The target is a polymerase nucleotidyl transferase domain-containing protein from Archaea; enzymes of this family transfer nucleotides onto other molecules. The binder is a nanobody of 116 residues, numbered straight along its chain rather than by an antibody scheme.

Target sequence: MVRFSILFKNENLSKIIEFFLQNPSVELNQTELGRKLKMSKMTIIKWLSFLAKKEIINIKKMEVSNLCSLNKGKPLVKQLKILNNLMDVEELEDKFRDLSVNIQIYMYGSAARGEDVEDSDVDLLVVSDYLNSGGRAVSKKRPREVAGDRIISEIGELSKKIRREIKPVFFTSSEWINMEKNDKAFYERVEKDKIEILKLRWI

Starting design: EVQLVESGGGLVQAGGSLGLSCSASGLNFRFYEHGWYRQAPGKQREFVARIDYFGNTDYADTVKGRFTISRDNAKNTVYLQMNSLKPEDTAVYYCSSSQGSSPRYWGQGTLVTVSS

The predicted pose of the binder on its target:
């Protein structure tokens, strides 16, 4: 039985899960994992056995050591990766609330499909009709503030904080609709994959 | 209507320097990536330099260390500073803008001639 309360019941267990979700291509032995996570050999063995029984990780038995890796083929693990990726960008809503702009942000691409690897970009589609104003973001509280620069700088700062490349693309609503004609393959791929991260409305 | 207008091209001696500008209108400049491409007579257009929304830059190997791309979002202008010019740099230079894929908009180009 796999439930949140079982998978995340212990801090060390949660750190091991997070490590493999953030390092989906890694294959390493128990000793190396214990060193990387600063955990005792007994702790590592306990939780790897637990995760292997739940089919979250694979253990490949070798003559000298056991190699552990994320079970990327399991549908549940793919969903855990998507959840982890959404958590990485979740704070954008709070960062943008103070800008007082109408904005919609979607995650798409490999991160939205749970197929990303360590050096994959986190692709974001940013749609806002206020993008045409450049420095004219309509903030009644601060009309002189350049909200456009804030949007880009906040995304750049988050990228550094999570140590992942965030690759935004910016469109007005009409520009995005026009992409169906201008680059149909890109438009349809994004529309198929996209997951809404946030939708902020300003009155 | 989107317009990209290059300026600053001309004749310069080998070893010299030249600064190109590209003035953009009709697009939300801040939210585009901008770049420079060049085309010598009888050759295909080739990538020279690119600058993204964060100010990160990328250069063709043939110009690294000699060329610098920059952007001024307040003036809706992208620049290419070309130093240590060689006769091989002779080409028509084109400004470009894109929204996360291949260039969508192009300028008409400005000719740079580097004499030996």
């Amino acid at each position: 039985m796999v439930r949140f309360s079982i998978l995340f019941k212990n801090e060390n267990l949660s750190k091991i899960i997070e490590f493999f979700l953030q390092n989906p291509s890694v294959e390493l032995n128990q000793t190396e994992l214990g060193r990387k996570l600063k955990m005792s050999k007994m702790t590592i063995i306990k939780w790897l056995s637990f995760l292997a029984k739940k089919e979250i990780i694979n253990i490949k038995k070798m003559e000298v050591s056991n190699l552990c890796s994320l079970n990327k083929g399991k549908p549940l693990v793919k969903q855990l990766k998507i959840l982890n990726n959404l958590m990485d960008v979740e704070e954008l809503e709070d960062k943008f609330r103070d800008l007082s702009v109408n904005i919609q942000i979607y995650m798409y691409g490999s991160a939205a499909r749970g197929e990303d690897v360590e050096d994959s970009d986190v692709d974001l589609l940013v749609v806002s009709d206020y993008l045409n104003s450049g420095g004219r973001a309509v903030s009644k509280k601060r009309p002189r503030e350049v909200a456009g620069d804030r949007i880009i700088s906040e995304i750049g700062e988050l990228s550094k904080k999570i140590r992942r490349e965030i690759k935004p693309v910016f469109f007005t609503s009409s520009e995005w609709i026009n992409m169906e004609k201008n680059d149909k393959a890109f438009y349809e791929r994004v529309e198929k994959d996209k997951i809404e991260i946030l939708k902020l409305r300003w009155i | 209507e989107v317009q990209l207008v290059e300026s600053g091209g001309g004749l310069v001696q080998a070893g010299g320097s030249l600064g190109l500008s590209c003035s953009a209108s009709g697009l939300n400049f801040r939210f585009y990536e901008h770049g420079w491409y060049r085309q010598a007579p009888g050759k295909q257009r080739e990538f020279v330099a690119r600058i993204d929304y964060f100010g990160n830059t990328d250069y063709a190997d043939t110009v690294k260390g000699r060329f610098t791309i920059s952007r001024d979002n307040a003036k809706n202008t992208v620049y290419l500073q070309m130093n240590s010019l060689k006769p091989e740099d002779t080409a028509v230079y084109y400004c470009s803008s894109s929204q996360g894929s291949s260039p969508r908009y192009w300028g008409q180009g400005t000719l740079v001639t580097v004499s030996s």

How does the starting design sit? Its three loops cover a patch built from two target helices and a neighboring strand. In CDR1, N28 hydrogen-bonds to the backbone of the target's L131, R30 forms a salt bridge with D149, F31 lies against L131, G148, I152 and F170, and Y32 hydrogen-bonds to E175. In CDR2, Y53 and F54 cover a greasy surface around the target's I152 and P168. In CDR3, Q99 hydrogen-bonds to both the backbone of F170 and to E175.

All structures and binding effects here are computed by a model that predicts complexes and scores their interfaces; none is measured. Each round changes the template, meaning the best design so far.

## Round 1: R30H + F31Y + Y53F

The template is the starting design. R30 pairs with the target's D149 and touches I152, F31 fills the space between L131, G148, I152 and F170, and Y53 rests on I152, P168 and F170. What happens when all three change together?

Prediction: binding is strongly impaired, and the template stays. The model settles on no reliable placement for the new side chains. Histidine carries less positive charge than arginine, which may weaken the pairing with D149, but the three mutations cannot be separated.

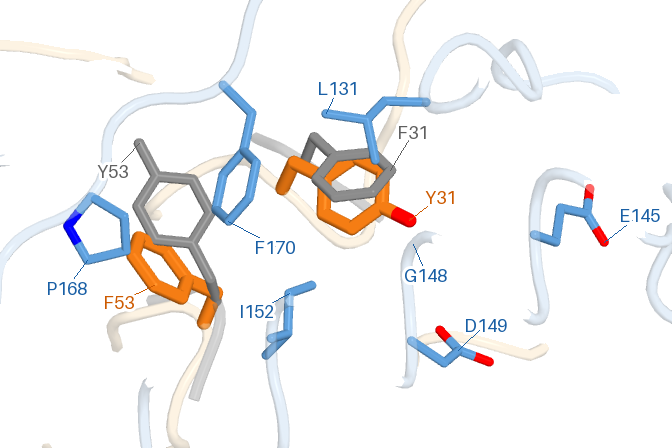
Close-up of F31Y and Y53F near the target's L131, D149, I152, P168 and F170, with old side chains gray, new ones orange and target residues blue. Dashes in these pictures mark polar contacts in a single prediction; the text counts only contacts that most of the models share.

## Round 2: Q99V

Q99 hydrogen-bonds to the target's F170 backbone and to E175, and lies against F171. Can valine take its place?

Prediction: the modelled interface deteriorates badly, so the template is kept. V99 has no dependable modelled position. Since this mutation stands alone, the likely reason is clear: valine's side chain cannot form hydrogen bonds, so both polar links are lost.

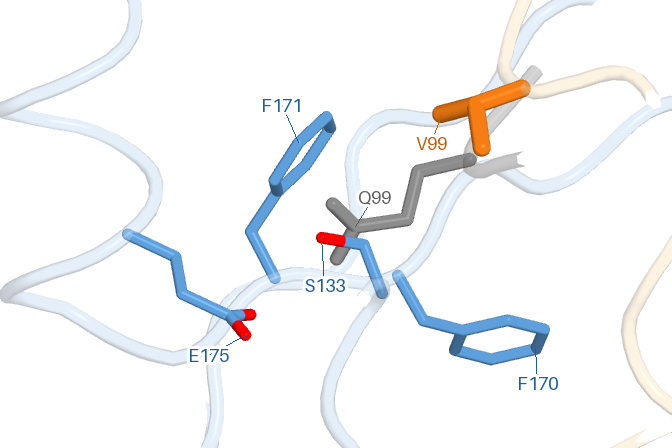
Close-up of Q99V near the target's S133, F170, F171 and E175.

## Round 3: Y53Q

Y53 spreads its ring over the target's I152, P168 and F170. What if a polar, non-aromatic glutamine sits there instead?

Prediction: binding is essentially unchanged, and the template stays as it was. Q53 still touches I152 and F170 but no longer P168. Nearby, Q99 gains contacts with V169 and F170 and loses its hydrogen bond to E175, while R104 reaches F171. These gains and losses may roughly cancel.

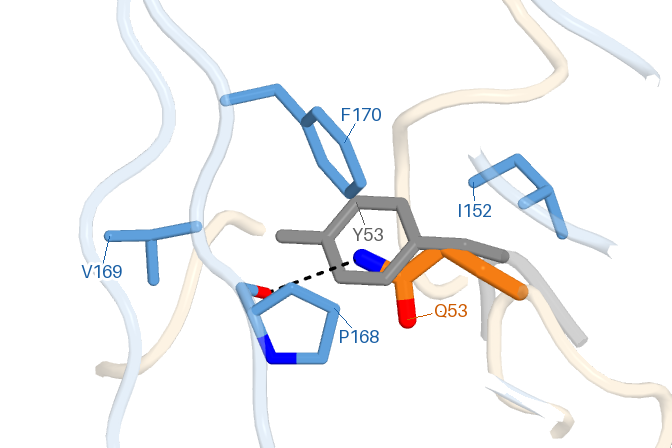
Close-up of Y53Q near the target's I152, P168, V169 and F170.

## Round 4: R30S + F31W + Q99A

Here the D149 salt bridge, the F31 packing and the hydrogen bonds of Q99 are all altered at once. Does the nanobody keep its grip?

Prediction: it is much less likely to bind, by the model, and the template survives unchanged. None of the three new residues is placed with confidence. Serine has no charge for D149 and alanine no polar group for E175, which probably hurts; the share due to the larger tryptophan is unknown.

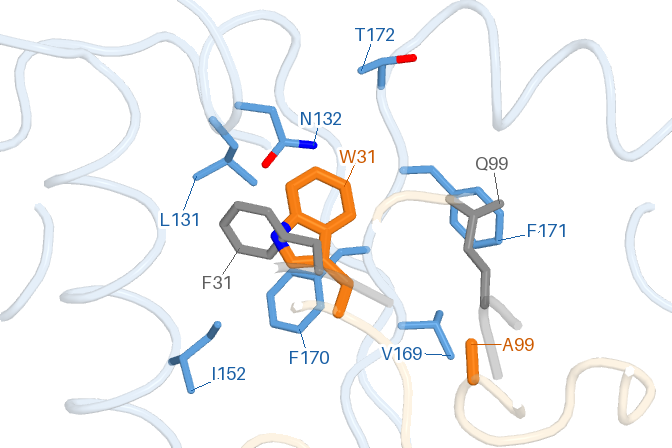
Close-up of F31W and Q99A near the target's L131, I152, F170 and F171.

## Round 5: S101P

S101, in CDR3, makes no steady contact with the target. Does proline change anything?

Prediction: binding is improved, and S101P joins the template. P101 now rests against the target's F186. A plausible reason is that proline offers a nonpolar surface to this aromatic ring, where serine is small and polar.

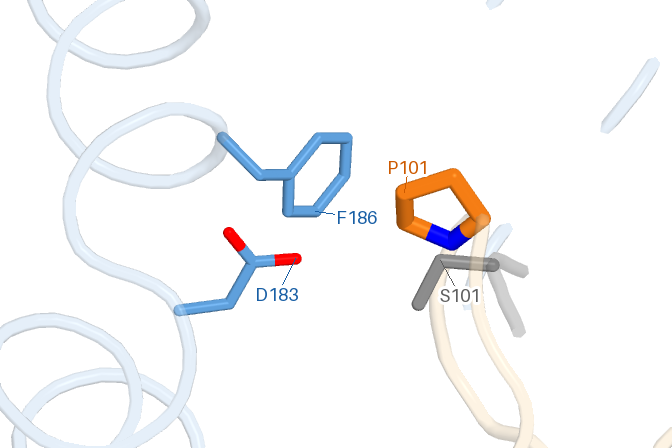
Close-up of S101P near the target's D183 and F186.

## Round 6: N28G + F31S + R104P

N28 hydrogen-bonds to the backbone of the target's L131, F31 packs among L131, G148, I152 and F170, and R104 only grazes M179 and N182. What do these three smaller or less polar replacements do?

Prediction: binding is sharply reduced, and the template is retained. The model finds no trustworthy arrangement for the new residues. Glycine has no side chain to hydrogen-bond and serine little surface to bury, a likely but unseparated pair of losses.

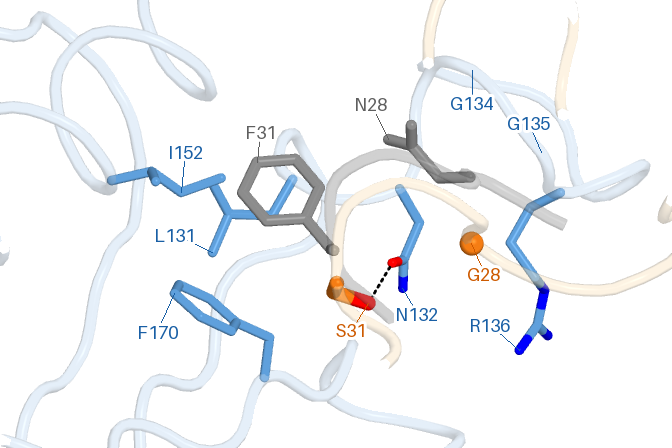
Close-up of N28G and F31S near the target's L131, N132, I152 and F170.

## Round 7: L27N + Y53M + S102K

L27 and S102 have no steady target contact. Y53 packs on the target's I152, P168 and F170, and in this template also hydrogen-bonds to the P168 backbone. How does the trio fare?

Prediction: the modelled interface improves, and all three mutations enter the template. M53 keeps the three packing contacts without the hydrogen bond. N27 comes close to N132, while K102 touches nothing steadily. N28 trades its L131 bond for one to N132, and R30 also bonds to N132 and packs on D149 instead of I152. The added polar contacts around N132 may help, though no single mutation can claim the gain.

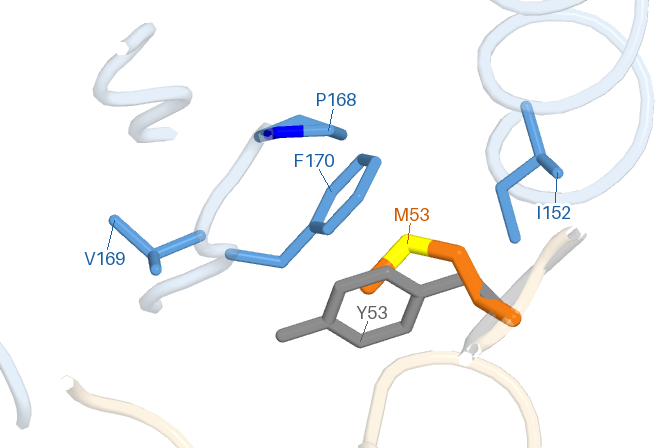
Close-up of Y53M near the target's I152, P168, V169 and F170.

## Round 8: F31Y + M53Y + R104K

F31 and M53 pack on the target's hydrophobic patch, and R104 lies against N182. Do three fairly conservative swaps matter?

Prediction: binding is heavily impaired, and the template holds. Y31 keeps every contact of F31. Y53 regains the hydrogen bond to the P168 backbone but leaves I152, K104 merely skims N182, and R30 loses its bond to N132 and its packing on D149. These shifts do not fully account for so large a drop.

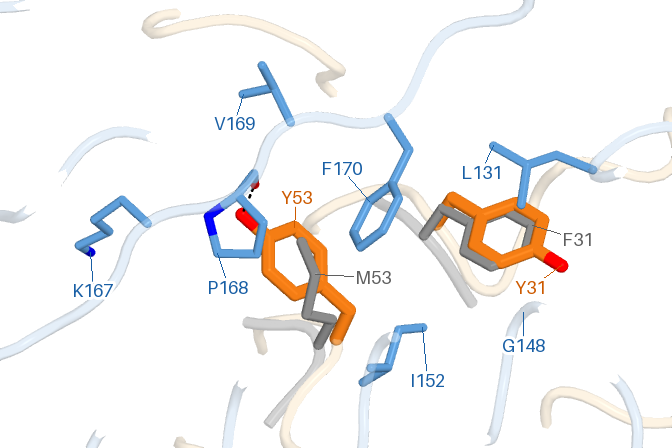
Close-up of F31Y and M53Y near the target's L131, I152, P168 and F170.

## Round 9: M53W + G100L + R104F

M53 covers the target's I152, P168 and F170, G100 lightly meets V169, and R104 packs on N182. What if all three become large and hydrophobic?

Prediction: the design is far less likely to bind, by the model, and the template remains. The new side chains have no settled positions. Added bulk may not fit here, but which residue is at fault stays open.

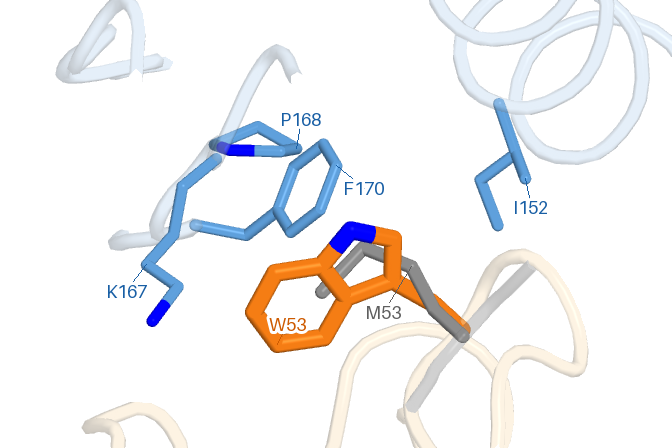
Close-up of M53W near the target's I152, K167, P168 and F170.

## Round 10: Q99I

Q99 still bonds to the target's F170 backbone and E175. Does isoleucine, larger than valine, do the job in this newer template?

Prediction: binding is greatly reduced, and the template is unchanged. I99 is not placed reliably. As with valine, the probable cause is a nonpolar side chain that cannot replace the hydrogen bonds.

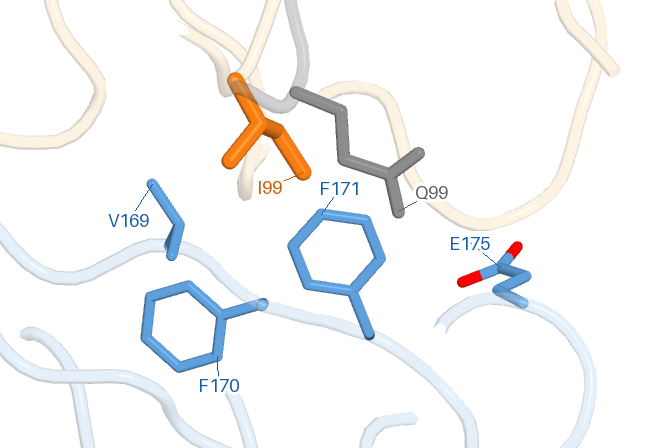
Close-up of Q99I, laid onto the earlier design's pose, near the target's V169, F170, F171 and E175.

## Round 11: R30L

R30 forms a salt bridge with the target's D149, packs on it, and hydrogen-bonds to N132. Can greasy contact replace charge?

Prediction: the modelled interface deteriorates severely, and the template stands. L30 does pack, on G148, D149 and I152. Yet leucine is uncharged, so the salt bridge goes, along with the N132 bond, and that is the likely reason.

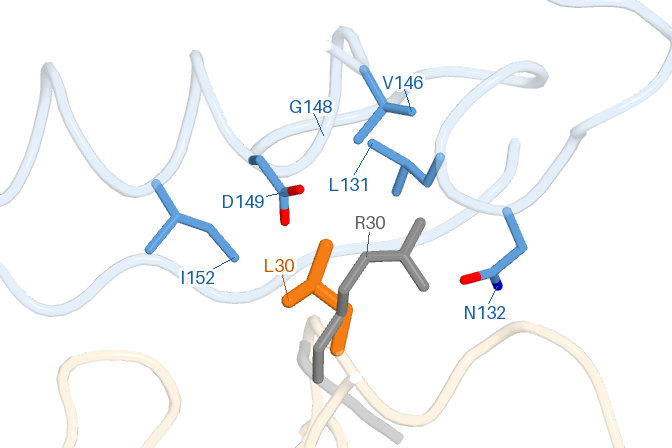
Close-up of R30L near the target's N132, G148, D149 and I152.

## Round 12: N27L + F54Y + Q99R

N27 sits near the target's N132, F54 packs on I152, I155, G156 and P168, and Q99 holds its two hydrogen bonds. What follows when they change together?

Prediction: binding drops steeply, and the template is kept. No new residue has a firm modelled position. Tyrosine brings a polar hydroxyl into a mostly nonpolar area, and arginine is bulkier than glutamine; either could contribute.

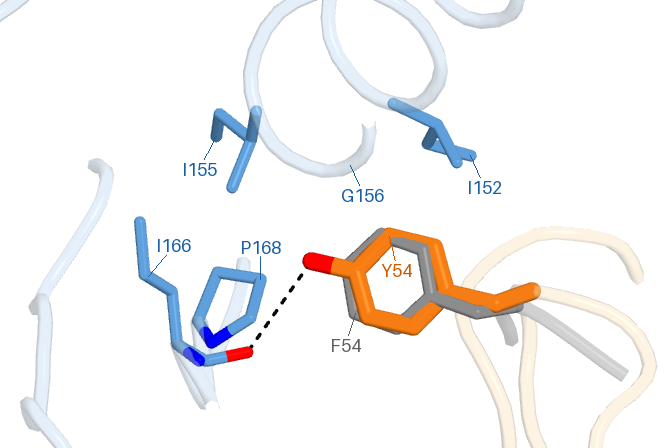
Close-up of F54Y near the target's I152, I155, G156, I166 and P168.

## Round 13: P101L

P101 rests on the target's F186. Leucine is also nonpolar, so is it an equal substitute?

Prediction: no, binding is much weaker in the model, and P101 stays in the template. L101 keeps F186 and even adds V169. Elsewhere, however, Q99 loses its bond to E175, R30 shifts from D149 toward I152, and R104 leaves N182. The bulkier leucine may disturb these neighbors.

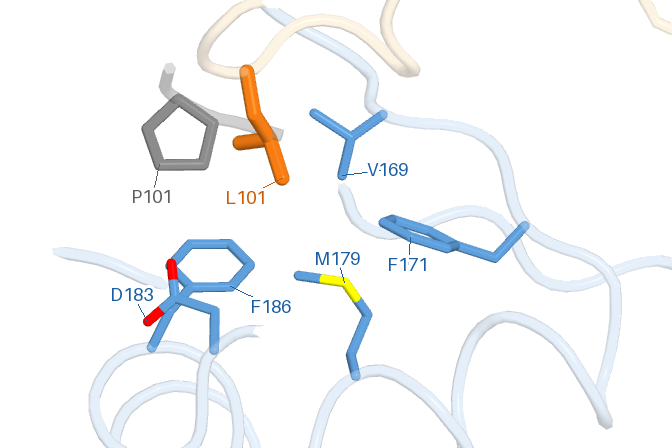
Close-up of P101L near the target's V169, F171, M179, D183 and F186.

## Round 14: R30K + P103V + Y105W

R30 bridges to the target's D149 and bonds to N132; P103 and Y105 make no steady contact. What does this set do?

Prediction: binding is improved, and all three mutations become part of the template. K30 keeps the salt bridge and packing with D149 but gives up N132. V103 and W105 still touch nothing steadily, while K102 now forms a salt bridge with D183 and R104 leaves N182. The new charge pair is a reasonable explanation, though the mutations are not isolated.

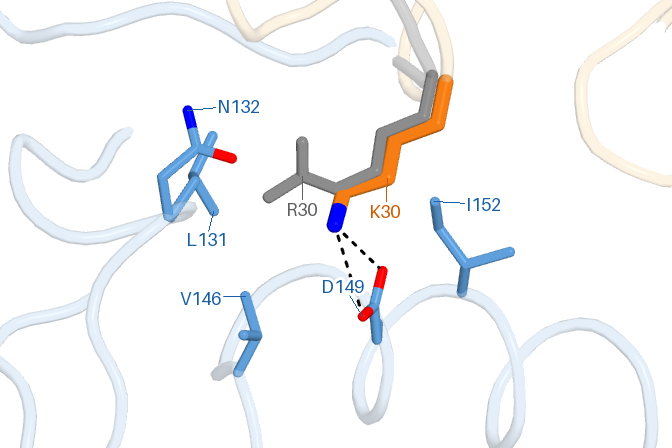
Close-up of R30K near the target's L131, N132, D149 and I152.

## Round 15: P101Y

P101 packs on the target's F186. Would an aromatic tyrosine suit that ring better?

Prediction: binding is reduced, and the template is not replaced. Y101 only brushes K167, missing F186, and K102 no longer packs on D183. Tyrosine's larger size probably prevents it from sitting where proline does.

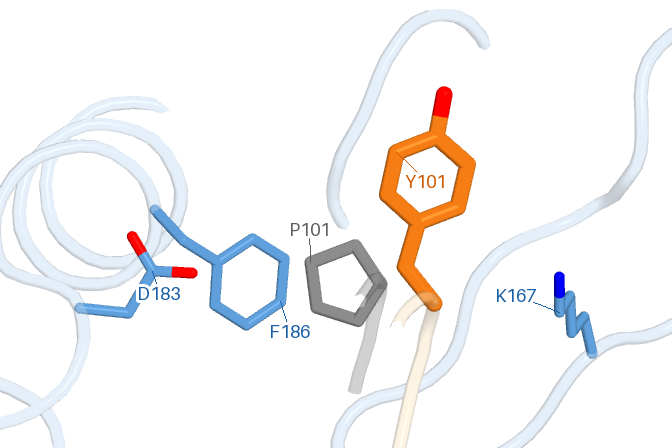
Close-up of P101Y near the target's K167, D183 and F186.

## What the target wants

The best design is the template from round 14, carrying L27N, R30K, Y53M, S101P, S102K, P103V and Y105W. Its binding is predicted to be far better than the start's, with moderate confidence in the interface.

Final design: EVQLVESGGGLVQAGGSLGLSCSASGNNFKFYEHGWYRQAPGKQREFVARIDMFGNTDYADTVKGRFTISRDNAKNTVYLQMNSLKPEDTAVYYCSSSQGPKVRWWGQGTLVTVSS

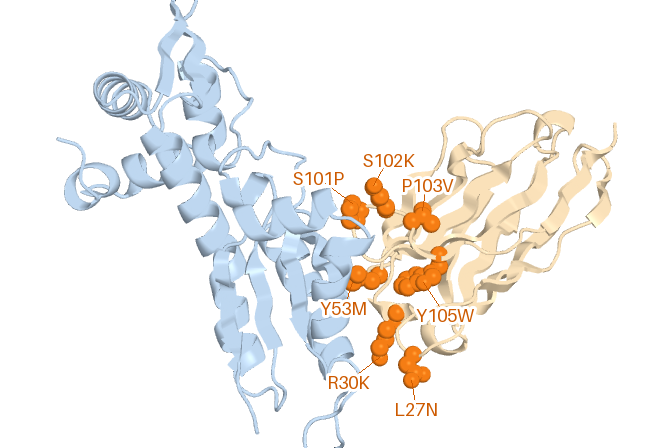
The whole final complex, with the target pale blue, the binder pale orange, and the side chains that differ from the start as orange spheres.

What do the predictions favor? At binder position 30, a positive charge facing the target's D149: arginine and lysine both serve, and leucine alone fails badly. At 99, glutamine, with its hydrogen bonds to the F170 backbone and E175: valine and isoleucine each fail alone, and alanine and arginine fail in combinations. At 101, compact proline against F186, rather than serine, leucine or tyrosine.

Position 53 is more forgiving. It meets I152 and F170, and tyrosine, glutamine and methionine all appear in workable designs, though tyrosine also appears in a failed combination. Phenylalanine at 31 and 54 covers the hydrophobic patch; every replacement tried there fails, but always in company, so the need is likely rather than shown. Lysine at 102 is promising for its salt bridge with D183, and asparagines at 27 and 28 for their bonds to N132, again without isolated tests.

The things to avoid are losing the charge at 30, putting a nonpolar side chain at 99, and adding bulk at 101. One loose end remains: the binder's D52 lies near the target's E165, two like charges that no round addresses.